# Reshaping a nanobody against a Pseudomonas DUF6957 protein

The target was a DUF6957 family protein from Pseudomonas, or possibly one domain of it.

Target sequence: MSQRFPQKPYCLIRDWTIFHIEVTADELSKVHATGQLPMVVFAHSVAEDSQGRFERGDWVRSTMCTSFNEGVLFETRNTVYALIGPGHEQPATLKEVFSFC

Starting nanobody, numbered sequentially rather than by an antibody scheme: QLQLVETGGGLVKPGGSLRLSCVVSGFDEDDYFLAWVRQAPGKELEWVSTIDEEYDFPYYEDSVRGRFTISTDNAKNTLYLQMSSLKPEDTAVYYCARGYADMFSKRHFDAPWGQGTQVTVSS

This is the structural model for those sequences.
């Protein structure tokens, strides 16, 4: 299998959680208008990053999803996150998502 | 090296307005989020607003929605926060932040922060 997006960076992540972001109706319309979904993924452990942006074992949080194919590839504008092993999904507020300082 | 310089704070009466500026230097202008965070005395850092610069799409914390407006001027590499209808609970040191882009990690959190700019809303 060749890479689905050979120009696009990929990131293999473990111990992941998909956050479904609670947004207002106006915010949802704007997110959809940009081709996005109100979802981000957080992972406690990066297994591999195609561009060396992370050390192995670093945590990471993505930006908004552009495509999510049945629990395998969580795609954002700049990265394809491959979800390795078990994980979770839960709702979150904008404050909760953006407060991971 | 990334540098963030916040200005525009001051003392203002309730109901007043201020415009904060953050000049960003030492960084390429790829797809990333810019944000304002604040810290009141004795409190943890609180997210205020984020803008997705590519889509020019702002997000606001509930307590500031309708009162604050985040914007950018790419020609000047400057992030703004227009604050109006200011309340005493808006009193804090305001910092700008970068690194809420397609990824946020320990590297972004450990990057140097600016000094911040003090906003005091008091009678």
């Amino acid at each position: 299998m060749s890479q689905r997006f050979p120009q696009k960076p990929y990131c293999l992540i473990r111990d992941w959680t998909i956050f479904h972001i609670e947004v207002t109706a106006d915010e949802l319309s704007k997110v959809h208008a940009t081709g996005q979904l109100p979802m981000v993924v957080f992972a406690h452990s990066v297994a591999e990053d195609s561009q060396g942006r992370f050390e192995r074992g670093d945590w990471v949080r993505s930006t908004m999803c552009t495509s999510f194919n049945e629990g395998v590839l969580f795609e954002t504008r700049n990265t394809v996150y491959a979800l390795i092993g078990p994980g979770h999904e839960q709702p979150a507020t904008l404050k909760e998502v953006f407060s991971f300082c | 090296q990334l540098q963030l310089v916040e200005t525009g704070g001051g003392l203002v009466k309730p109901g007043g307005s201020l415009r904060l500026s953050c000049v960003v230097s030492g960084f390429d202008e790829d797809d990333y989020f810019l944000a304002w965070v604040r810290q009141a005395p004795g409190k943890e850092l609180e997210w205020v607003s984020t803008i997705d610069e590519e889509y020019d799409f702002p997000y606001y914390e509930d307590s500031v929605r309708g009162r604050f407006t985040i914007s950018t001027d790419n020609a000047k590499n400057t992030l703004y926060l227009q604050m109006s209808s200011l309340k005493p609970e808006d009193t804090a040191v305001y910092y700008c932040a970068r690194g809420y882009a397609d990824m946020f990690s320990k590297r972004h959190f450990d990057a140097p922060w600016g000094q911040g700019t003090q906003v005091t809303v008091s009678s």

Every structure and binding outcome described here was predicted by a model, and none was measured.

## Trial 1: D31L/Y55N/A101L

In the starting binder, D31 in CDR1 formed a salt bridge with target R77, Y55 in CDR2 rested against target T34 and R77, and A101 in CDR3 grazed target T63. With D31L/Y55N/A101L, the binder was expected to bind less tightly.

The variant could not be placed reliably on the target, so its contacts are unknown. Losing the salt bridge may have mattered, but no single substitution can be blamed. The starting design remained the parent.

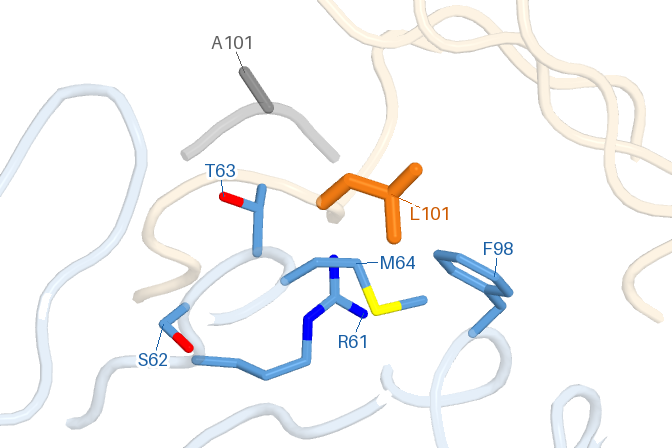
A101L, with the variant overlaid on the parent's pose, showing the old side chain in gray, the new one in orange and target R61, S62, T63, M64 and F98 in blue. Throughout, dashed lines are the polar contacts of just the one model drawn; the description keeps to bonds found in a majority of the models.

## Trial 2: F104S

F104S removed a CDR3 ring that lay against target W59, R61 and F100, at a position whose backbone hydrogen-bonded to that of R61. In predicted binding, the variant had the advantage over the parent.

S104 touched target F54 and V60 instead, while binder A101 gained a backbone hydrogen bond to target R61. The smaller residue probably let the loop settle differently along the target's strand. F104S was carried forward.

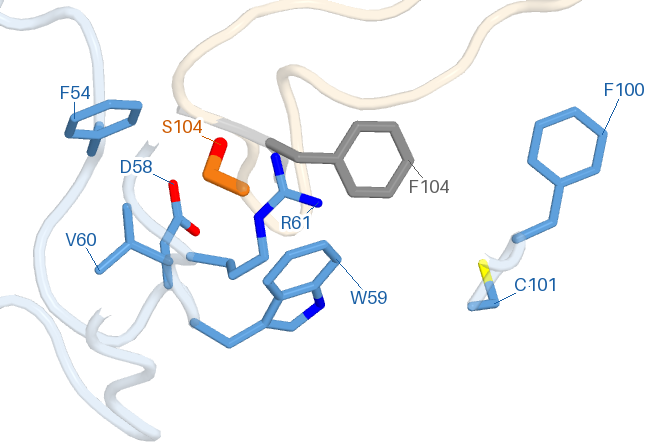
F104S among target F54, W59, V60, R61 and F100.

## Trial 3: Y55R

Y55R put arginine in place of the CDR2 tyrosine that contacted target T34, Q36 and R77. The model rated the result a likely poorer binder than the parent.

R55 still reached target T34 but brought a positive charge close to target R77, making repulsion a plausible cause. The salt bridge from binder E46 to target K95 also disappeared. The substitution was dropped.

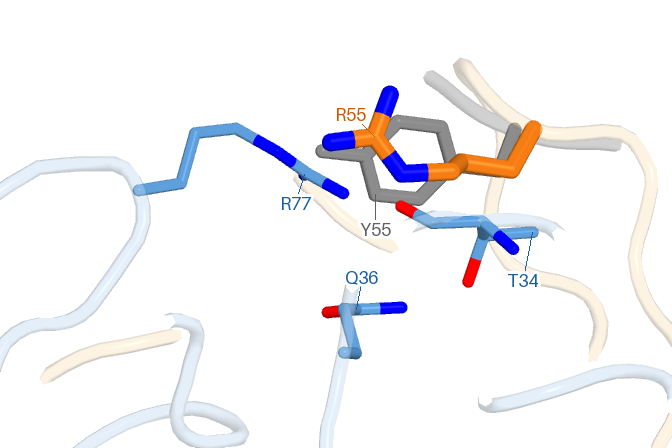
Y55R beside target T34, Q36 and R77.

## Trial 4: F33W/G99K/D102E

Binder F33 in CDR1 touched target F98. In CDR3, G99 had no consistent partner, while D102 formed a salt bridge with target R53 and hydrogen bonds to target T79, Y81 and the T63 backbone. Applied together, F33W/G99K/D102E was predicted to benefit binding.

The larger W33 spanned target R61, T63 and F98, and K99 brushed target F100. E102 kept the links to R53, T79 and Y81 but lost the bond to T63. Broader packing by tryptophan is an appealing explanation, though none of these substitutions was tested alone. All three entered the new parent.

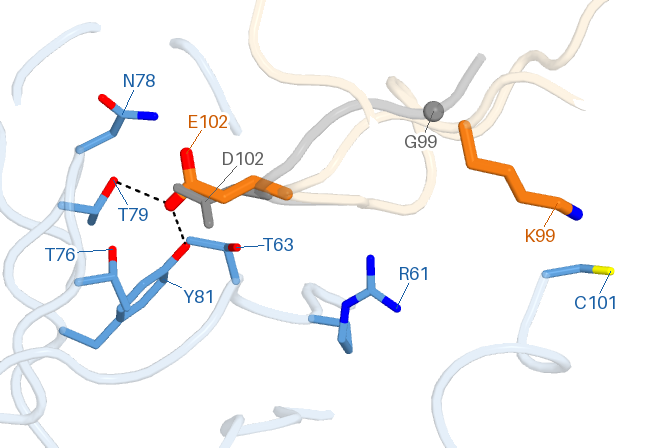
D102E and G99K with target R61, T63, T79, Y81 and C101.

## Trial 5: Y59E

Y59E replaced a CDR2 tyrosine nestled against target M64, L94 and F98. Per the model, binding moved sharply downward from the parent.

E59 contacted target L94, K95 and F98 and hydrogen-bonded to the K95 backbone, but no longer reached M64. The binder's framework residue W47 also lost its hold on L94 and F98. This largely hydrophobic patch probably suits an aromatic ring better than a carboxylate, which is costly to remove from water. Y59 stayed.

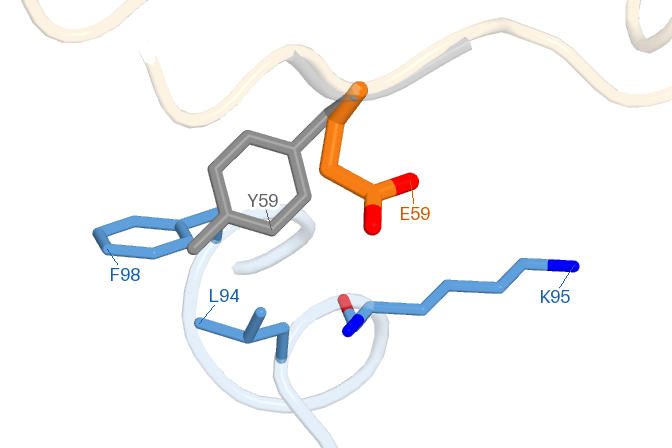
Y59E near target L94, K95 and F98, with the parent overlaid on the new pose.

## Trial 6: Y59E/A101K/M103T

The same substitution at Y59 came with two in CDR3. There, A101 and M103 both made backbone hydrogen bonds to target R61, and M103 also lay against target W59, R61 and C101. With Y59E/A101K/M103T, the binder was expected to bind much less tightly.

The backbone bonds survived and K101 touched target T63, but T103 did not reach target C101. The pose shifted, binder D31 lost its salt bridge, and binder W47 again left target L94 and F98. Y59E was damaging enough alone that little can be concluded about its companions. None was kept.

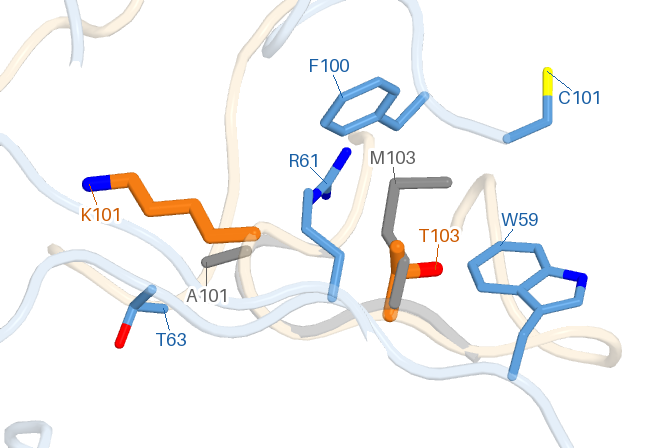
M103T and A101K with target W59, R61, T63, F100 and C101.

## Trial 7: D30R

D30R reversed the charge of a CDR1 residue that made no lasting contact with the target. The predicted comparison favored the parent by a wide margin.

R30 only skimmed target N78, while binder R65 lost contact with target T24 and binder M103 with target C101. These small changes do not readily explain so large a drop, although the acid may have helped at a distance, given the neighboring D31's pairing with target R77. D30 was retained.

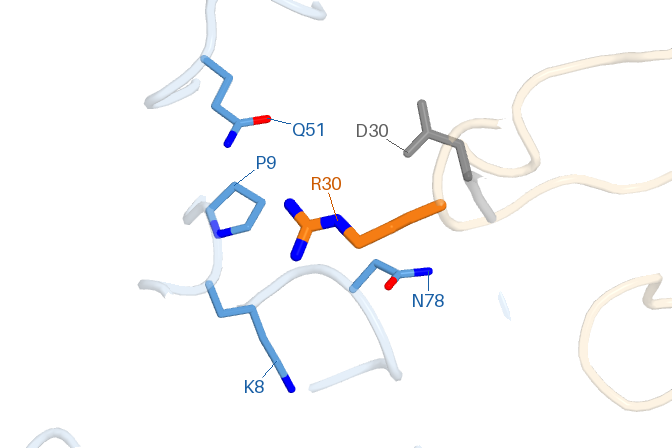
D30R with target K8, P9, Q51 and N78, the parent overlaid on the new pose.

## Trial 8: Y55F

Y55F removed just the hydroxyl from the tyrosine beside target T34, Q36 and R77. By prediction, this made a far poorer binder than the parent.

F55 left R77 and lay among target K30, V31, T34, Q36 and M64. Touching more residues was no guarantee of improvement, and a polar group near Q36 and R77 may matter more here. The parent was unchanged.

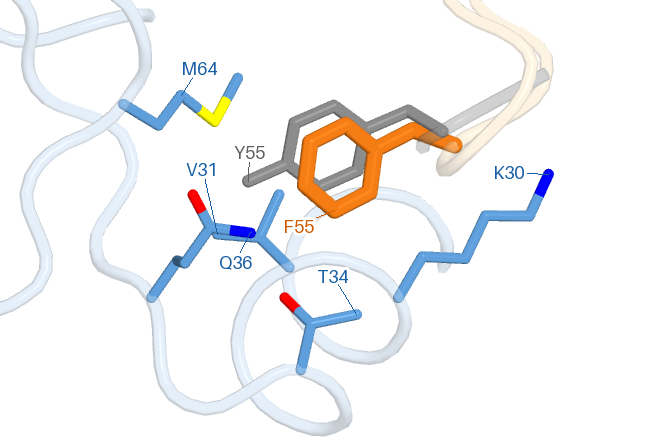
Y55F with target K30, V31, T34, Q36 and M64, the parent overlaid on the new pose.

## Trial 9: S104L

S104L enlarged the CDR3 serine that sat against target F54 and V60. The substitution was predicted to be strongly detrimental to binding.

L104 kept only the F54 contact, and neighboring binder S105 lost a hydrogen bond to the backbone of target W59. Together with the earlier phenylalanine, this suggests that bulk at 104 keeps the loop from seating well. Serine stayed.

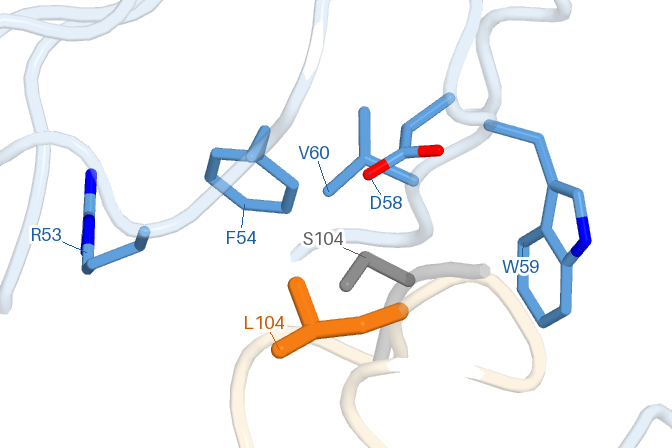
S104L among target R53, F54, D58, W59 and V60.

## Trial 10: D52Q

D52Q lengthened and neutralized a CDR2 residue in only glancing contact with target Q36 and R77. Modelled binding fell far below that of the parent.

Q52 just reached target M64. Meanwhile, binder E54 came away from target R77, and binder Y59 from target F98. The aspartate may have supported the loop's shape or supplied useful negative charge near R77, and it was kept.

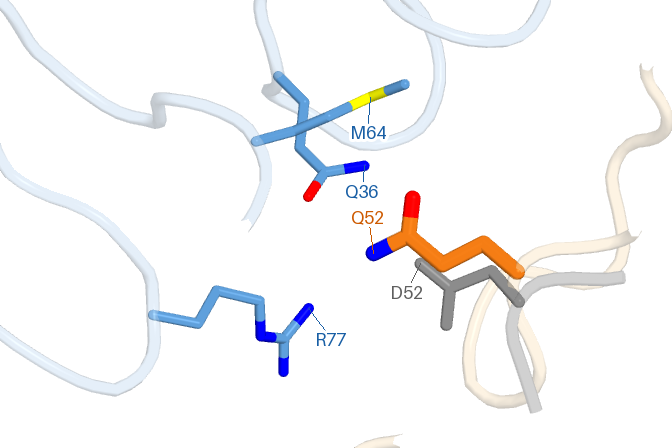
D52Q near target Q36, M64 and R77.

## Trial 11: Y55D

Y55D swapped the ring lying against target T34, Q36 and R77 for a short acidic side chain. With it, the binder was expected to bind more tightly.

D55 hydrogen-bonded to target Q36 and formed a salt bridge with target R77. Elsewhere, binder W33 gained a hydrogen bond to target T63, and binder K99 met target C101. Complementing R77 would account for the single substitutions at 55: aspartate paired with it, tyrosine leaned on it, arginine opposed its charge and phenylalanine moved away. This variant became the parent.

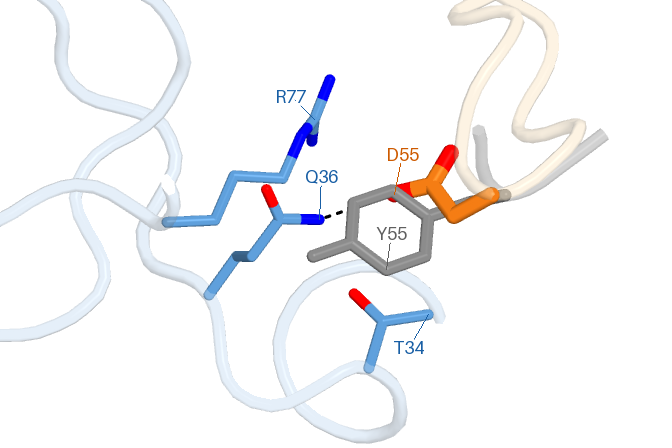
Y55D beside target T34, Q36 and R77.

## Trial 12: T50L/F57Y/S105Q

In CDR2, T50 touched target F98 and F57 rested on target K30 and V31. In CDR3, S105 hydrogen-bonded to target D58 and the W59 backbone. T50L/F57Y/S105Q was computed to give a much poorer binder than the parent.

L50 added contact with target L94, but binder Y59 lost target F98, and Y57 moved over to target E27. Q105 kept the backbone pairing with W59 without serine's side-chain hydrogen bonds. Either crowding in CDR2 or those lost bonds could have contributed. All three substitutions were discarded.

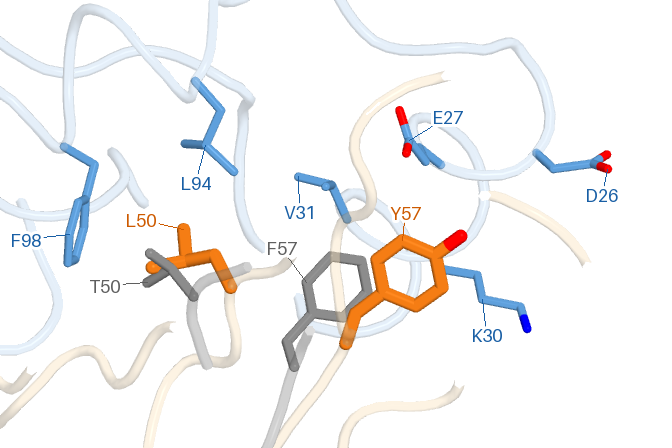
F57Y and T50L with target E27, K30, V31, L94 and F98.

## Trial 13: S104T

S104T added a methyl group to a serine that, in this parent, touched only target F54. Predicted binding was a tie.

T104 contacted target F54 and V60. The position seems to accept a small polar residue more readily than leucine or phenylalanine, but the extra contact brought no clear gain, so S104 remained.

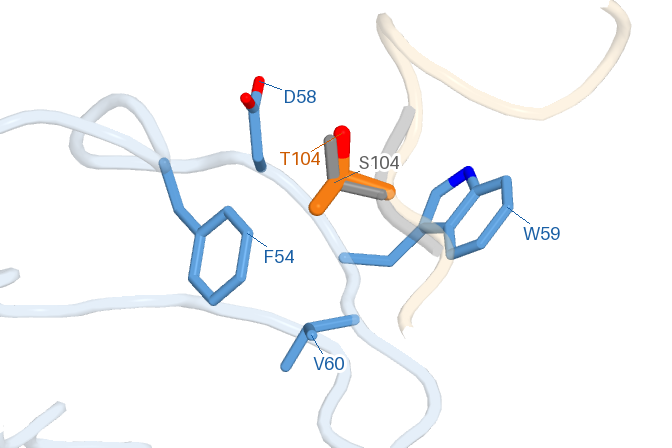
S104T among target F54, D58, W59 and V60.

## Trial 14: D52N/D55Y/K99R

By now, binder D52 and D55 both formed salt bridges with target R77. D55 also bonded to target Q36, and binder K99 touched target C101. D52N/D55Y/K99R was predicted to be highly detrimental to binding.

N52 had no stable partner, Y55 merely leaned on R77, and R99 lay against target F100. Binder W33 also lost its contact with target R61 and its hydrogen bond to target T63. Removing two acids from around R77 is the likeliest cause, though a role for K99R cannot be excluded. The parent stood.

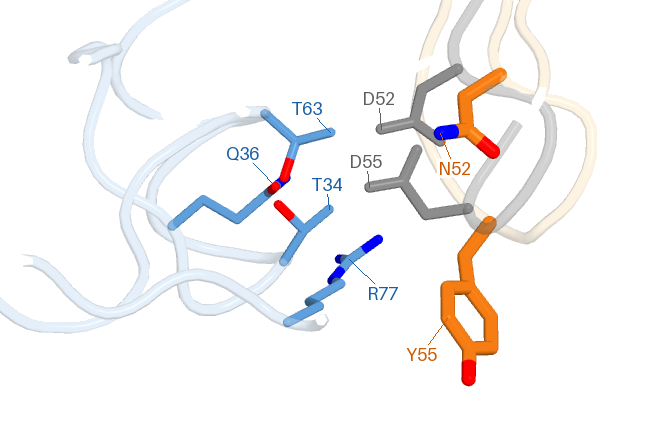
D55Y and D52N with target T34, Q36, T63 and R77.

## Trial 15: F57E

F57E replaced the CDR2 ring resting on K30 and V31 in a target helix. Per the model, binding moved neither clearly up nor down.

E57 touched the same residues, with no salt bridge to K30. An aromatic ring appears unnecessary here, perhaps because glutamate's methylene groups provide enough contact. The parent kept F57.

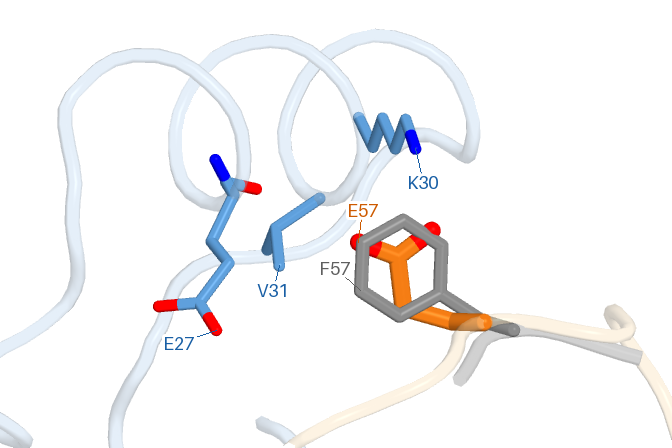
F57E beside target E27, K30 and V31.

## Trial 16: S105R

S105R changed the CDR3 serine that hydrogen-bonded to target D58 and the backbone of target W59. The variant was expected to bind about as tightly as the parent.

R105 formed a salt bridge and a backbone hydrogen bond with D58 but gave up the hydrogen bonds to W59. The gains and losses plausibly cancelled, and the substitution was not adopted.

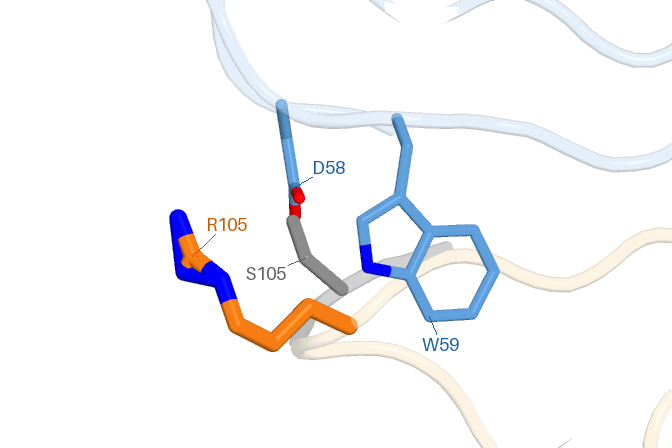
S105R beside target D58 and W59.

## The final design: F33W/Y55D/G99K/D102E/F104S

The best design came from trial 11 and included the substitutions from trials 2 and 4. It was predicted to bind far better than the starting nanobody, with a confidently modelled interface.

Final sequence: QLQLVETGGGLVKPGGSLRLSCVVSGFDEDDYWLAWVRQAPGKELEWVSTIDEEDDFPYYEDSVRGRFTISTDNAKNTLYLQMSSLKPEDTAVYYCARKYAEMSSKRHFDAPWGQGTQVTVSS

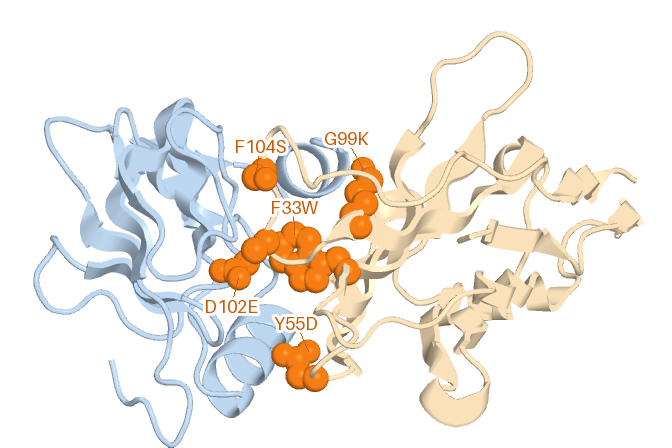
The whole final complex, with the target in pale blue, the binder in pale orange and the side chains changed from the start as orange spheres.

## What this target wants from a binder

The predictions favor acidic residues around target R77. Binder D31, D52 and D55 all formed salt bridges with it, and D55 also bonded to target Q36. Every variant that removed one of these acids, or put arginine at binder position 30 or 55, fared worse.

They also favor aromatic residues on the hydrophobic patch around target L94 and F98, which was covered by binder W47, Y59 and W33, with T50 alongside. The evidence is most direct for Y59, where glutamate is best avoided, since W33 arrived only as part of a group.

In CDR3, the models favor a loop lying close along the target. Binder A101, M103 and S105 made backbone hydrogen bonds to target R61 or W59, E102 engaged target R53, T79 and Y81, and K106 paired with target E55 and D58. Position 104 did best with a small polar serine or threonine, and bulky hydrophobic residues there weakened predicted binding. There was room for glutamate at binder position 57 or arginine at 105, but sparse contacts did not make a position safe to change, as D30R and D52Q showed.